The target was the DUF3768 domain-containing protein from Alphaproteobacteria.

Target sequence: MQSRNEDACLPSNNDRSARIRQLNDALRTGNGEGQLLVTPGVLNLANGTLPVVIALLHGFDDFSDDNDPHGEHDFGAFNYRGEKLFWKINYYDRSLRFGSDDPANPAITTRVLTLLLAREY

Starting minibinder: QIIIAEEDGFPIFYDENGDGVVITLPKNFTREQLERLLRNLKKQLEKISPEERPALRALIDMVERALQ

Folding the sequences together gives this model.
Amino acid sequence: MQSRNEDACLPSNNDRSARIRQLNDALRTGNGEGQLLVTPGVLNLANGTLPVVIALLHGFDDFSDDNDPHGEHDFGAFNYRGEKLFWKINYYDRSLRFGSDDPANPAITTRVLTLLLAREY
Amino acid sequence: QIIIAEEDGFPIFYDENGDGVVITLPKNFTREQLERLLRNLKKQLEKISPEERPALRALIDMVERALQ
Repeated sequence: MQSRNEDACLPSNNDRSARIRQLNDALRTGNGEGQLLVTPGVLNLANGTLPVVIALLHGFDDFSDDNDPHGEHDFGAFNYRGEKLFWKINYYDRSLRFGSDDPANPAITTRVLTLLLAREY
Repeated sequence: QIIIAEEDGFPIFYDENGDGVVITLPKNFTREQLERLLRNLKKQLEKISPEERPALRALIDMVERALQ
């Protein structure tokens, strides 16, 4: 067991990244706390198919070392109706005025996932 | 928050930047919102391509579980 040394000294960076990934995955899949923002460009692209776009977001799993080097699952891209979409999770404090002091701590963090066209980025 | 519009069964609130805010499924929807969403999802299922149906069915299943 390795947990004793980590418990006695400092939290592991792997544990922190895994905690952030878990919270991010929960928001993306509709199982967690946060906000989902959809830009006017994405609303126009969806044109009556917004549920399909959200369902594709829920099922997104195209993470790799190249596009997700820290394993936090905070950004991704997929194609829909010939357009490239990005999604990105940002971490704010609970007042939404400043960035969060600790994205691994949901008690002081508001997660906001924004779904946007690549050209809006 | 005041519901300003519905987009395909999703309650959407526009913020000061013009972005639509979609509330988090399904834990933040009222039962009435879930029922309306479910009806719209089933209509969408009839119209979408076969390749997109599995994703939409997963969302339908999630909403149905929330309604019991």

No laboratory measurements were used: the structures and the binding outcomes described here are all computational predictions.

Carrying isoleucine in place of Val22 and aspartate in place of Gln44, the binder was predicted to bind far worse than the parent sequence, which was kept. In the parent, Val22 sat on a strand, paired backbone to backbone with target Leu36 and touching its side chain. The side chain of Gln44, on the first helix, hydrogen-bonded to the backbone of target Gly48 and rested against Thr49. The variant could not be placed reliably, so its new contacts are unknown. Aspartate is shorter than glutamine and charged, which may have suited this spot poorly.

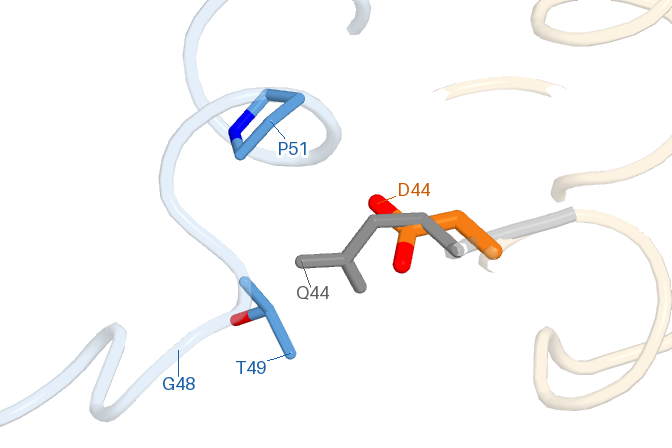
Aspartate in place of Gln44, laid onto the parent's pose, with the old side chain gray, the new one orange and target residues Gly48, Thr49 and Pro51 blue. Dashes in these pictures mark polar contacts in a single prediction; the text counts only contacts that most of the models share.

Valine in place of Ile12, proline in place of Val21, leucine in place of Gln44 and arginine in place of Asp61 left the binder much weaker by prediction, and the parent sequence stood. Ile12 had only grazed target Leu43 and Leu50, Val21 ran lightly along Gln35 to Leu37, and Asp61 had no steady contact. Gln44 again supplied the bond to Gly48. No dependable pose emerged. Proline generally disrupts strands, a possible cause at position 21, though the four replacements cannot be separated.

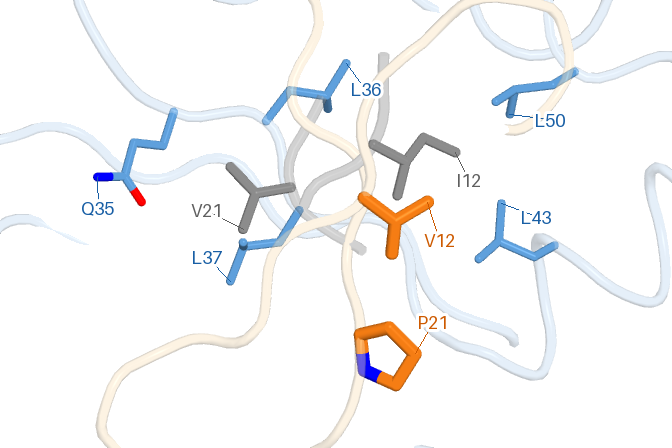
Proline in place of Val21 and valine in place of Ile12, laid onto the parent's pose, with target residues Gln35, Leu36, Leu37, Leu43 and Leu50.

The binder bearing methionine in place of Tyr14 and valine in place of Leu56 was predicted to engage the target far less tightly than the parent sequence, which was retained. Tyr14, on a strand, had lain against target Leu43, and Leu56, on the second helix, against Pro51 and Val52. The variant's own contacts could not be resolved. Valine is smaller than leucine and may have filled the space beside Pro51 less well.

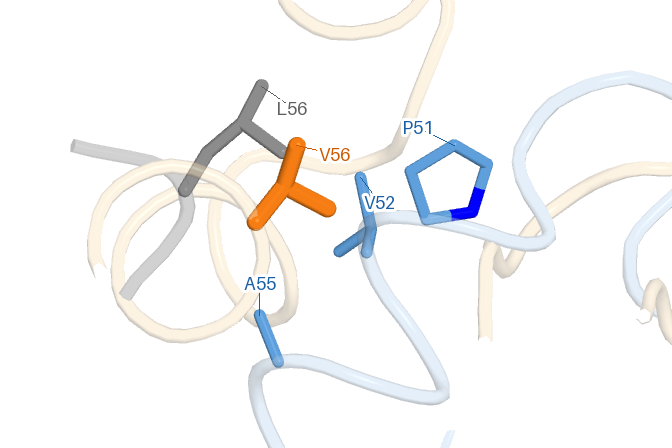
Valine in place of Leu56, laid onto the parent's pose, with target residues Pro51, Val52 and Ala55.

For threonine in place of Asp19, isoleucine in place of Gly20, isoleucine in place of Glu52 and isoleucine in place of Leu59, the takeaway was that predicted binding deteriorated sharply; none was carried forward. Asp19 had brushed target residues Leu37 to Pro40, while Gly20 paired with Val38 through the backbone. Glu52 touched Val52 and Leu59 touched Ala55, both from the second helix. The interface was not modelled with confidence. A bulky side chain at Gly20 may have disturbed the backbone pairing, but no single replacement can be blamed.

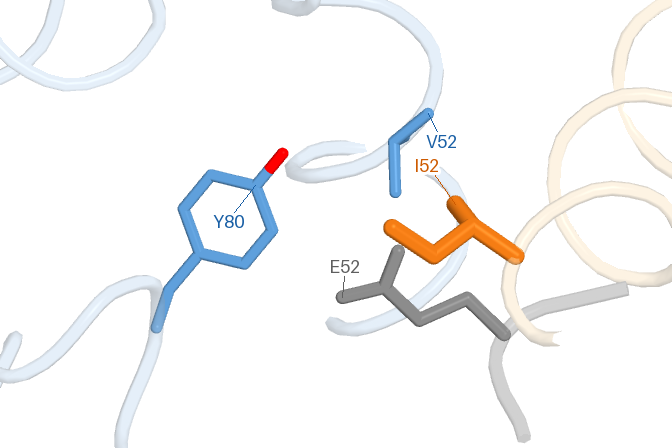
Isoleucine in place of Glu52, with target residues Val52 and Tyr80.

Carrying proline in place of Val21 and threonine in place of Gln44, the binder was expected to bind worse than the parent sequence, which remained in use. Val21 had made light strand contacts with target Gln35, Leu36 and Leu37, and Gln44 had bonded to the backbone of Gly48. What replaced these contacts was uncertain. Threonine is shorter than glutamine and may not have reached Gly48, while proline again sat where a strand was needed.

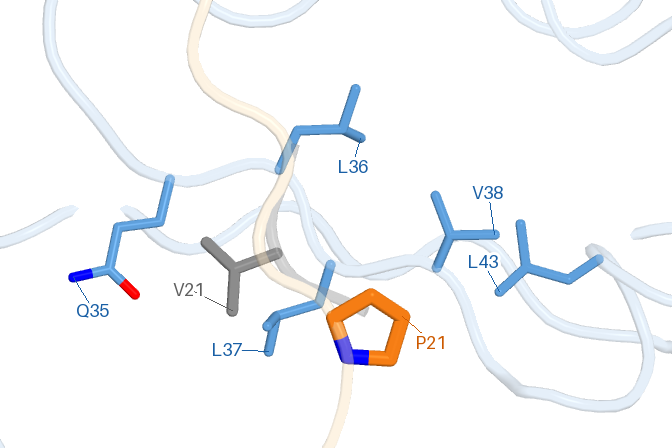
Proline in place of Val21, with target residues Gln35, Leu36, Leu37, Val38 and Leu43.

Glutamate in place of Thr24 and arginine in place of Lys27 left the binder much weaker in the computed ranking, so the parent sequence was unchanged. The side chain of Thr24 had hydrogen-bonded to the backbone of target Gly34. Lys27, in the following loop, had come only loosely near Asn31, Gly32 and Glu33. The new arrangement was unclear. Glutamate is larger than threonine and negatively charged, perhaps a poor fit beside Gly34.

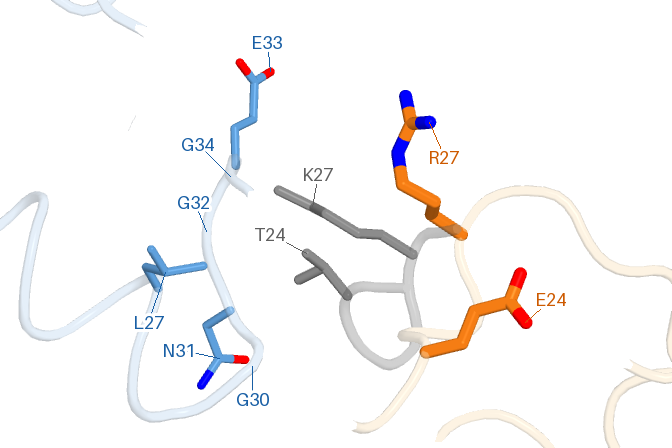
Arginine in place of Lys27 and glutamate in place of Thr24, laid onto the parent's pose, with target residues Leu27, Gly30, Asn31, Gly32, Glu33 and Gly34.

The binder bearing tyrosine in place of Asp8, leucine in place of both Asp19 and Gly20, and serine in place of Leu59 was predicted to engage the target far less tightly than the parent sequence, which was kept. Asp8 had been a dense contact point: its side chain hydrogen-bonded to the backbone of target Thr49 and Leu50 and lay against Gly48 and Pro51. Gly20 had paired with Val38, Asp19 was peripheral, and Leu59 met Ala55. The variant's pose was unreliable. Tyrosine is much bulkier than aspartate and lacks its charge, so it probably could not replace those bonds.

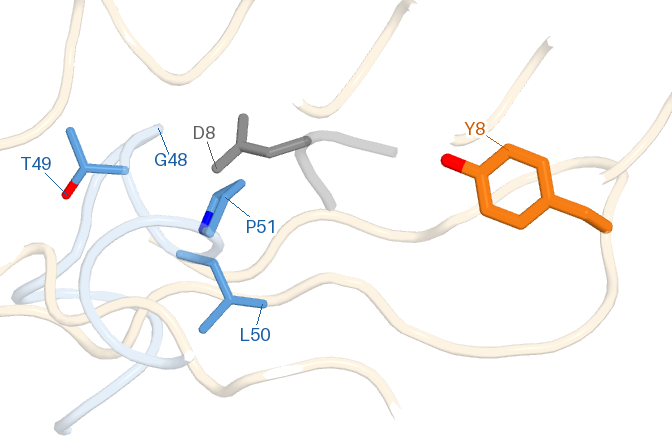
Tyrosine in place of Asp8, laid onto the parent's pose, with target residues Gly48, Thr49, Leu50 and Pro51.

For alanine in place of Leu41 and phenylalanine in place of Ala55, the takeaway was a large predicted loss of binding, and neither was adopted. Leu41 had covered target Pro51 from the first helix; the binder's Ala55 had nestled against the target's own Ala55 and Leu56. No trustworthy contacts were available for the variant. The changes in size, smaller at one position and much larger at the other, may have spoiled the helix packing.

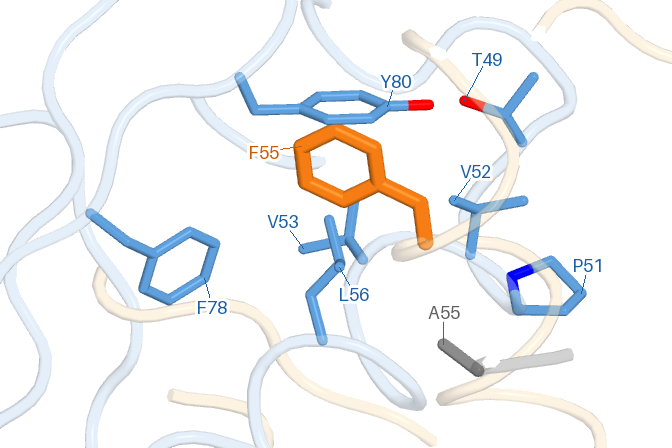
Phenylalanine in place of Ala55, laid onto the parent's pose, with target residues Thr49, Pro51, Val52, Val53, Leu56, Phe78 and Tyr80.

Carrying isoleucine in place of Thr24 and glycine in place of Gln44, the binder was predicted to bind far worse than the parent sequence, which was retained. Both original side chains had hydrogen-bonded to the target's backbone, Thr24 at Gly34 and Gln44 at Gly48. The replacement contacts were not settled by the model. Neither an isoleucine nor a glycine side chain can form such bonds, a plausible reason for the loss.

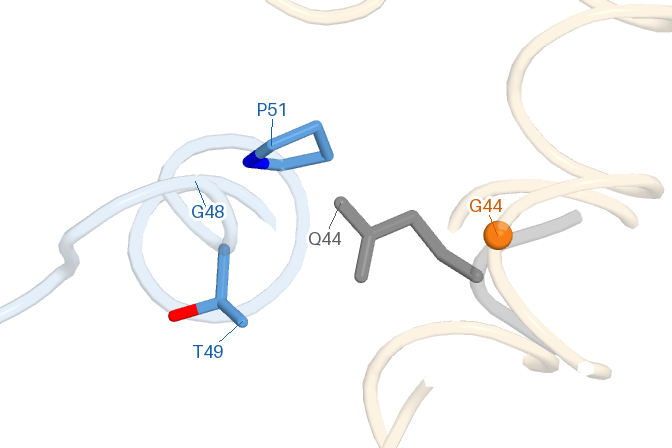
Glycine in place of Gln44, with target residues Gly48, Thr49 and Pro51.

Glutamine in place of Leu25 and glutamate in place of Lys27 left the binder much stronger by prediction, and both were carried forward into a new parent sequence. Leu25 had made only slight contact with target Gly30, Asn31 and His58; the side chain of Gln25 hydrogen-bonded to the backbone of Gly32 and Gly34. Glu27 lost the loose contacts of Lys27. Elsewhere, Glu52 gained a salt bridge with Arg81, while Asp8 lost its bond to Thr49. Glutamine's polar side chain probably suited the exposed loop backbone, although the two replacements were not tested apart.

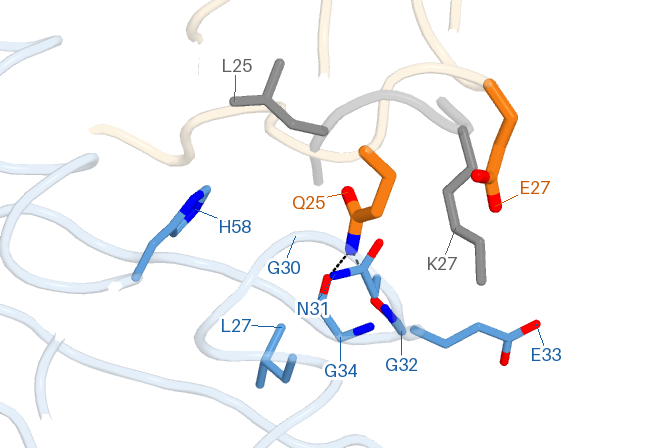
Glutamine in place of Leu25 and glutamate in place of Lys27, with target residues Leu27, Gly30, Asn31, Gly32, Glu33, Gly34 and His58.

The binder bearing isoleucine in place of Phe10 and alanine in place of Val22, Gln25 and Pro26 was predicted to engage the target far less tightly than the parent sequence, which stayed as it was. Phe10 had covered target Pro51 and Ile54, Val22 had paired with Leu36 and touched Val38, and Gln25 had bonded to Gly32 and Gly34. Pro26 had only skimmed Gly30. No firm pose was obtained. Alanine cannot make the side-chain hydrogen bonds of Gln25, which may account for part of the loss.

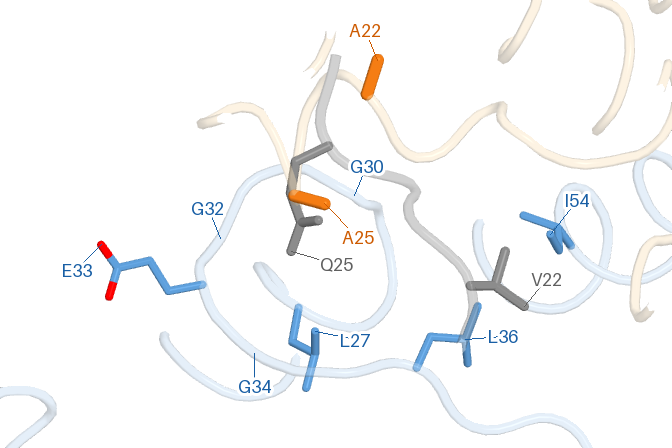
Alanine in place of Gln25 and Val22, laid onto the parent's pose, with target residues Leu27, Gly30, Gly32, Glu33, Gly34, Leu36 and Ile54.

For leucine in place of Phe10 and aspartate in place of Gln44, the takeaway was again a large predicted deterioration, and the parent sequence was kept. Phe10 had lain over target Pro51 and Ile54, and Gln44 had bonded to the backbone of Gly48. The variant's contacts remained undetermined. Leucine lacks the flat aromatic ring of phenylalanine and may have covered this patch less completely.

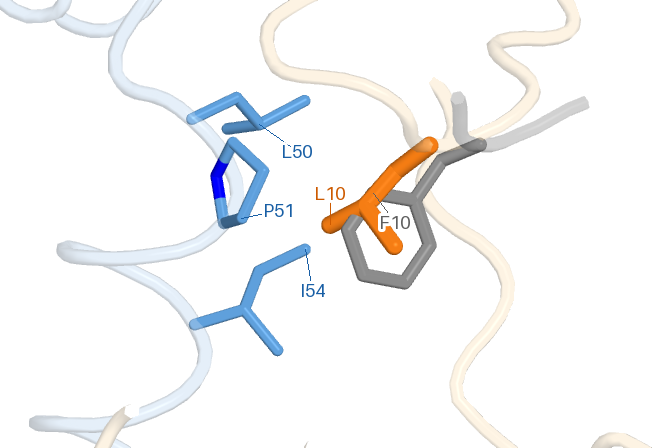
Leucine in place of Phe10, laid onto the parent's pose, with target residues Leu50, Pro51 and Ile54.

Carrying arginine in place of Glu27, tyrosine in place of Asn40, leucine in place of Gln44 and proline in place of Glu46, the binder was predicted to bind better than the parent sequence, and all four were carried forward. Arg27 formed a salt bridge with target Glu33, where Glu27 had no steady contact. Tyr40 rested on Pro51 and its side chain hydrogen-bonded to the backbone of Gly48, a bond formerly made by Gln44. Leu44 instead packed against Thr49 and Pro51; position 46 touched nothing steadily before or after. The opposite charges of Arg27 and Glu33 offer one likely contribution, but the gain belongs to the set.

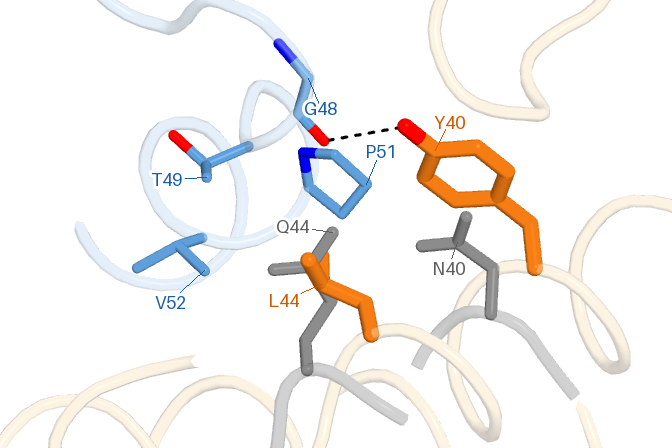
Leucine in place of Gln44 and tyrosine in place of Asn40, with target residues Gly48, Thr49, Pro51 and Val52.

Lysine in place of Arg53 and arginine in place of Met62 left the binder weaker by prediction, so the parent sequence was unchanged. Position 53 had no steady target contact in either form. Met62 had packed against target Gly30 and His58; Arg62 kept Gly30 and added hydrogen bonds to Thr29, Asn31 and His58. Phe10 lost its contact with Leu50, and Gln25 its contact with Leu27. The added bonds do not explain the poorer result.

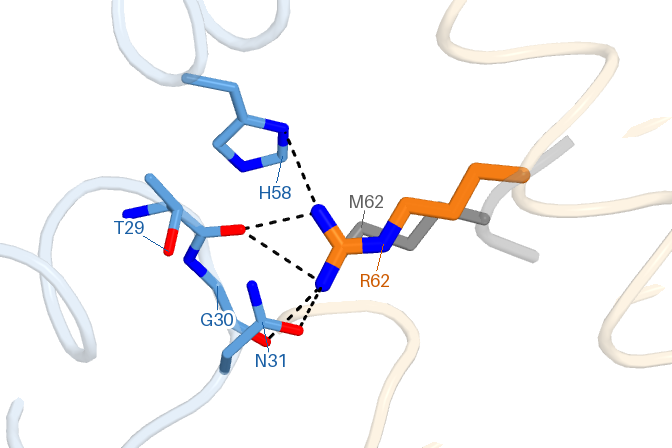
Arginine in place of Met62, with target residues Thr29, Gly30, Asn31 and His58.

The binder bearing histidine in place of Leu41 and arginine in place of Met62 was predicted to engage the target far less tightly than the parent sequence, which was retained. His41 still touched target Pro51, as Leu41 had, and Arg62 bonded to Thr29 and His58 but lost the packing on Gly30. Asp8 also lost its contact with Pro51. Histidine is more polar than leucine and may have been less at ease in this greasy patch.

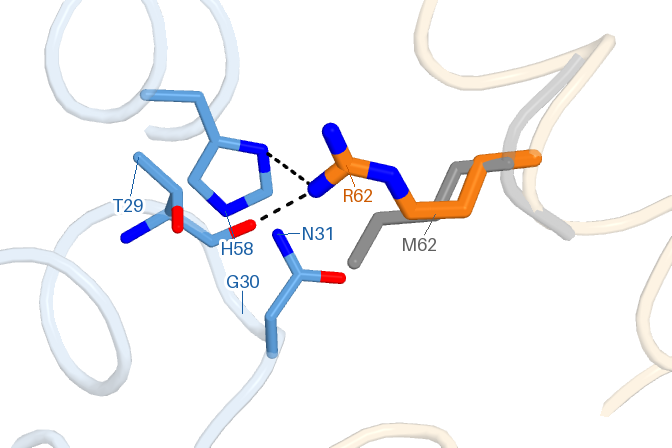
Arginine in place of Met62, in the variant that also carried histidine in place of Leu41, with target residues Thr29, Gly30, Asn31 and His58.

For leucine in place of Phe13, threonine in place of Tyr40, glutamine in place of Leu44 and valine in place of Leu56, the takeaway was a large predicted loss, and none was adopted. Phe13 had been marginal, near target Gln35. Thr40 kept Pro51 but lost the bond to Gly48; Gln44 and Val56 both shifted from Pro51 to Val52, and Gln44 also left Thr49. Threonine lacks tyrosine's aromatic ring and reach, which may have weakened this corner, though the four changes were not separated.

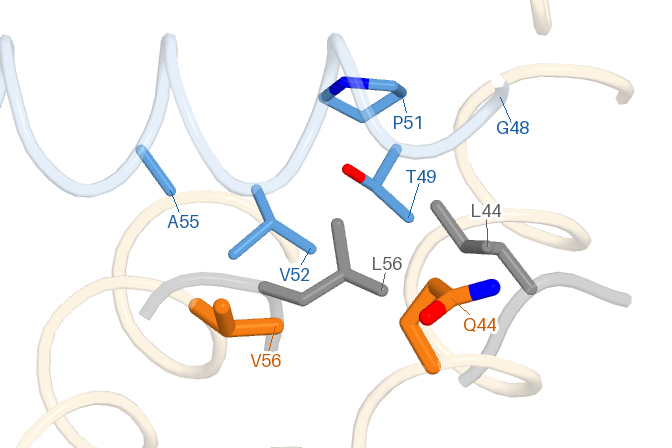
Glutamine in place of Leu44 and valine in place of Leu56, with target residues Gly48, Thr49, Pro51, Val52 and Ala55.

The best design overall was therefore the parent sequence carrying Gln25, Arg27, Tyr40, Leu44 and Pro46, predicted to bind far better than the starting minibinder.

Final sequence: QIIIAEEDGFPIFYDENGDGVVITQPRNFTREQLERLLRYLKKLLPKISPEERPALRALIDMVERALQ

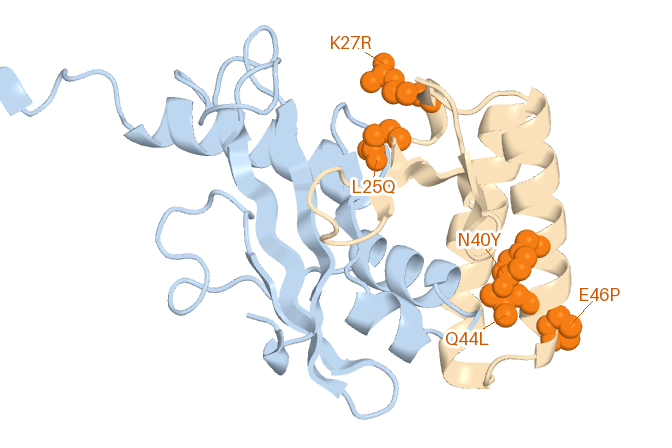
The whole final complex, with the target pale blue, the binder pale orange and the side chains that differ from the start shown as orange spheres.

The predictions favored a binder that covers the target's Pro51 region with nonpolar and aromatic side chains: Phe10, Tyr40, Leu41, Leu44 and Leu56. Beside it, Asp8 and Tyr40 supplied side-chain hydrogen bonds to the backbone around Gly48. At the target's Gly30 to Gly34 loop, they favored a polar Gln25 and a positive residue at position 27 facing Glu33, although arginine there did not rescue the variant with Glu24. Leu44 was favored only alongside Tyr40 and the other changes made with it; in the starting background it appeared in a losing set. Strand positions 21 and 22 seemed best left as valine, and Gly20 without a bulky side chain. The predictions also advised against shortening Leu56, replacing Phe10 with an aliphatic residue, or exchanging Met62 for arginine, even where that added hydrogen bonds. Most of these replacements were tested in combination, so each remains a cautious preference and not an isolated effect.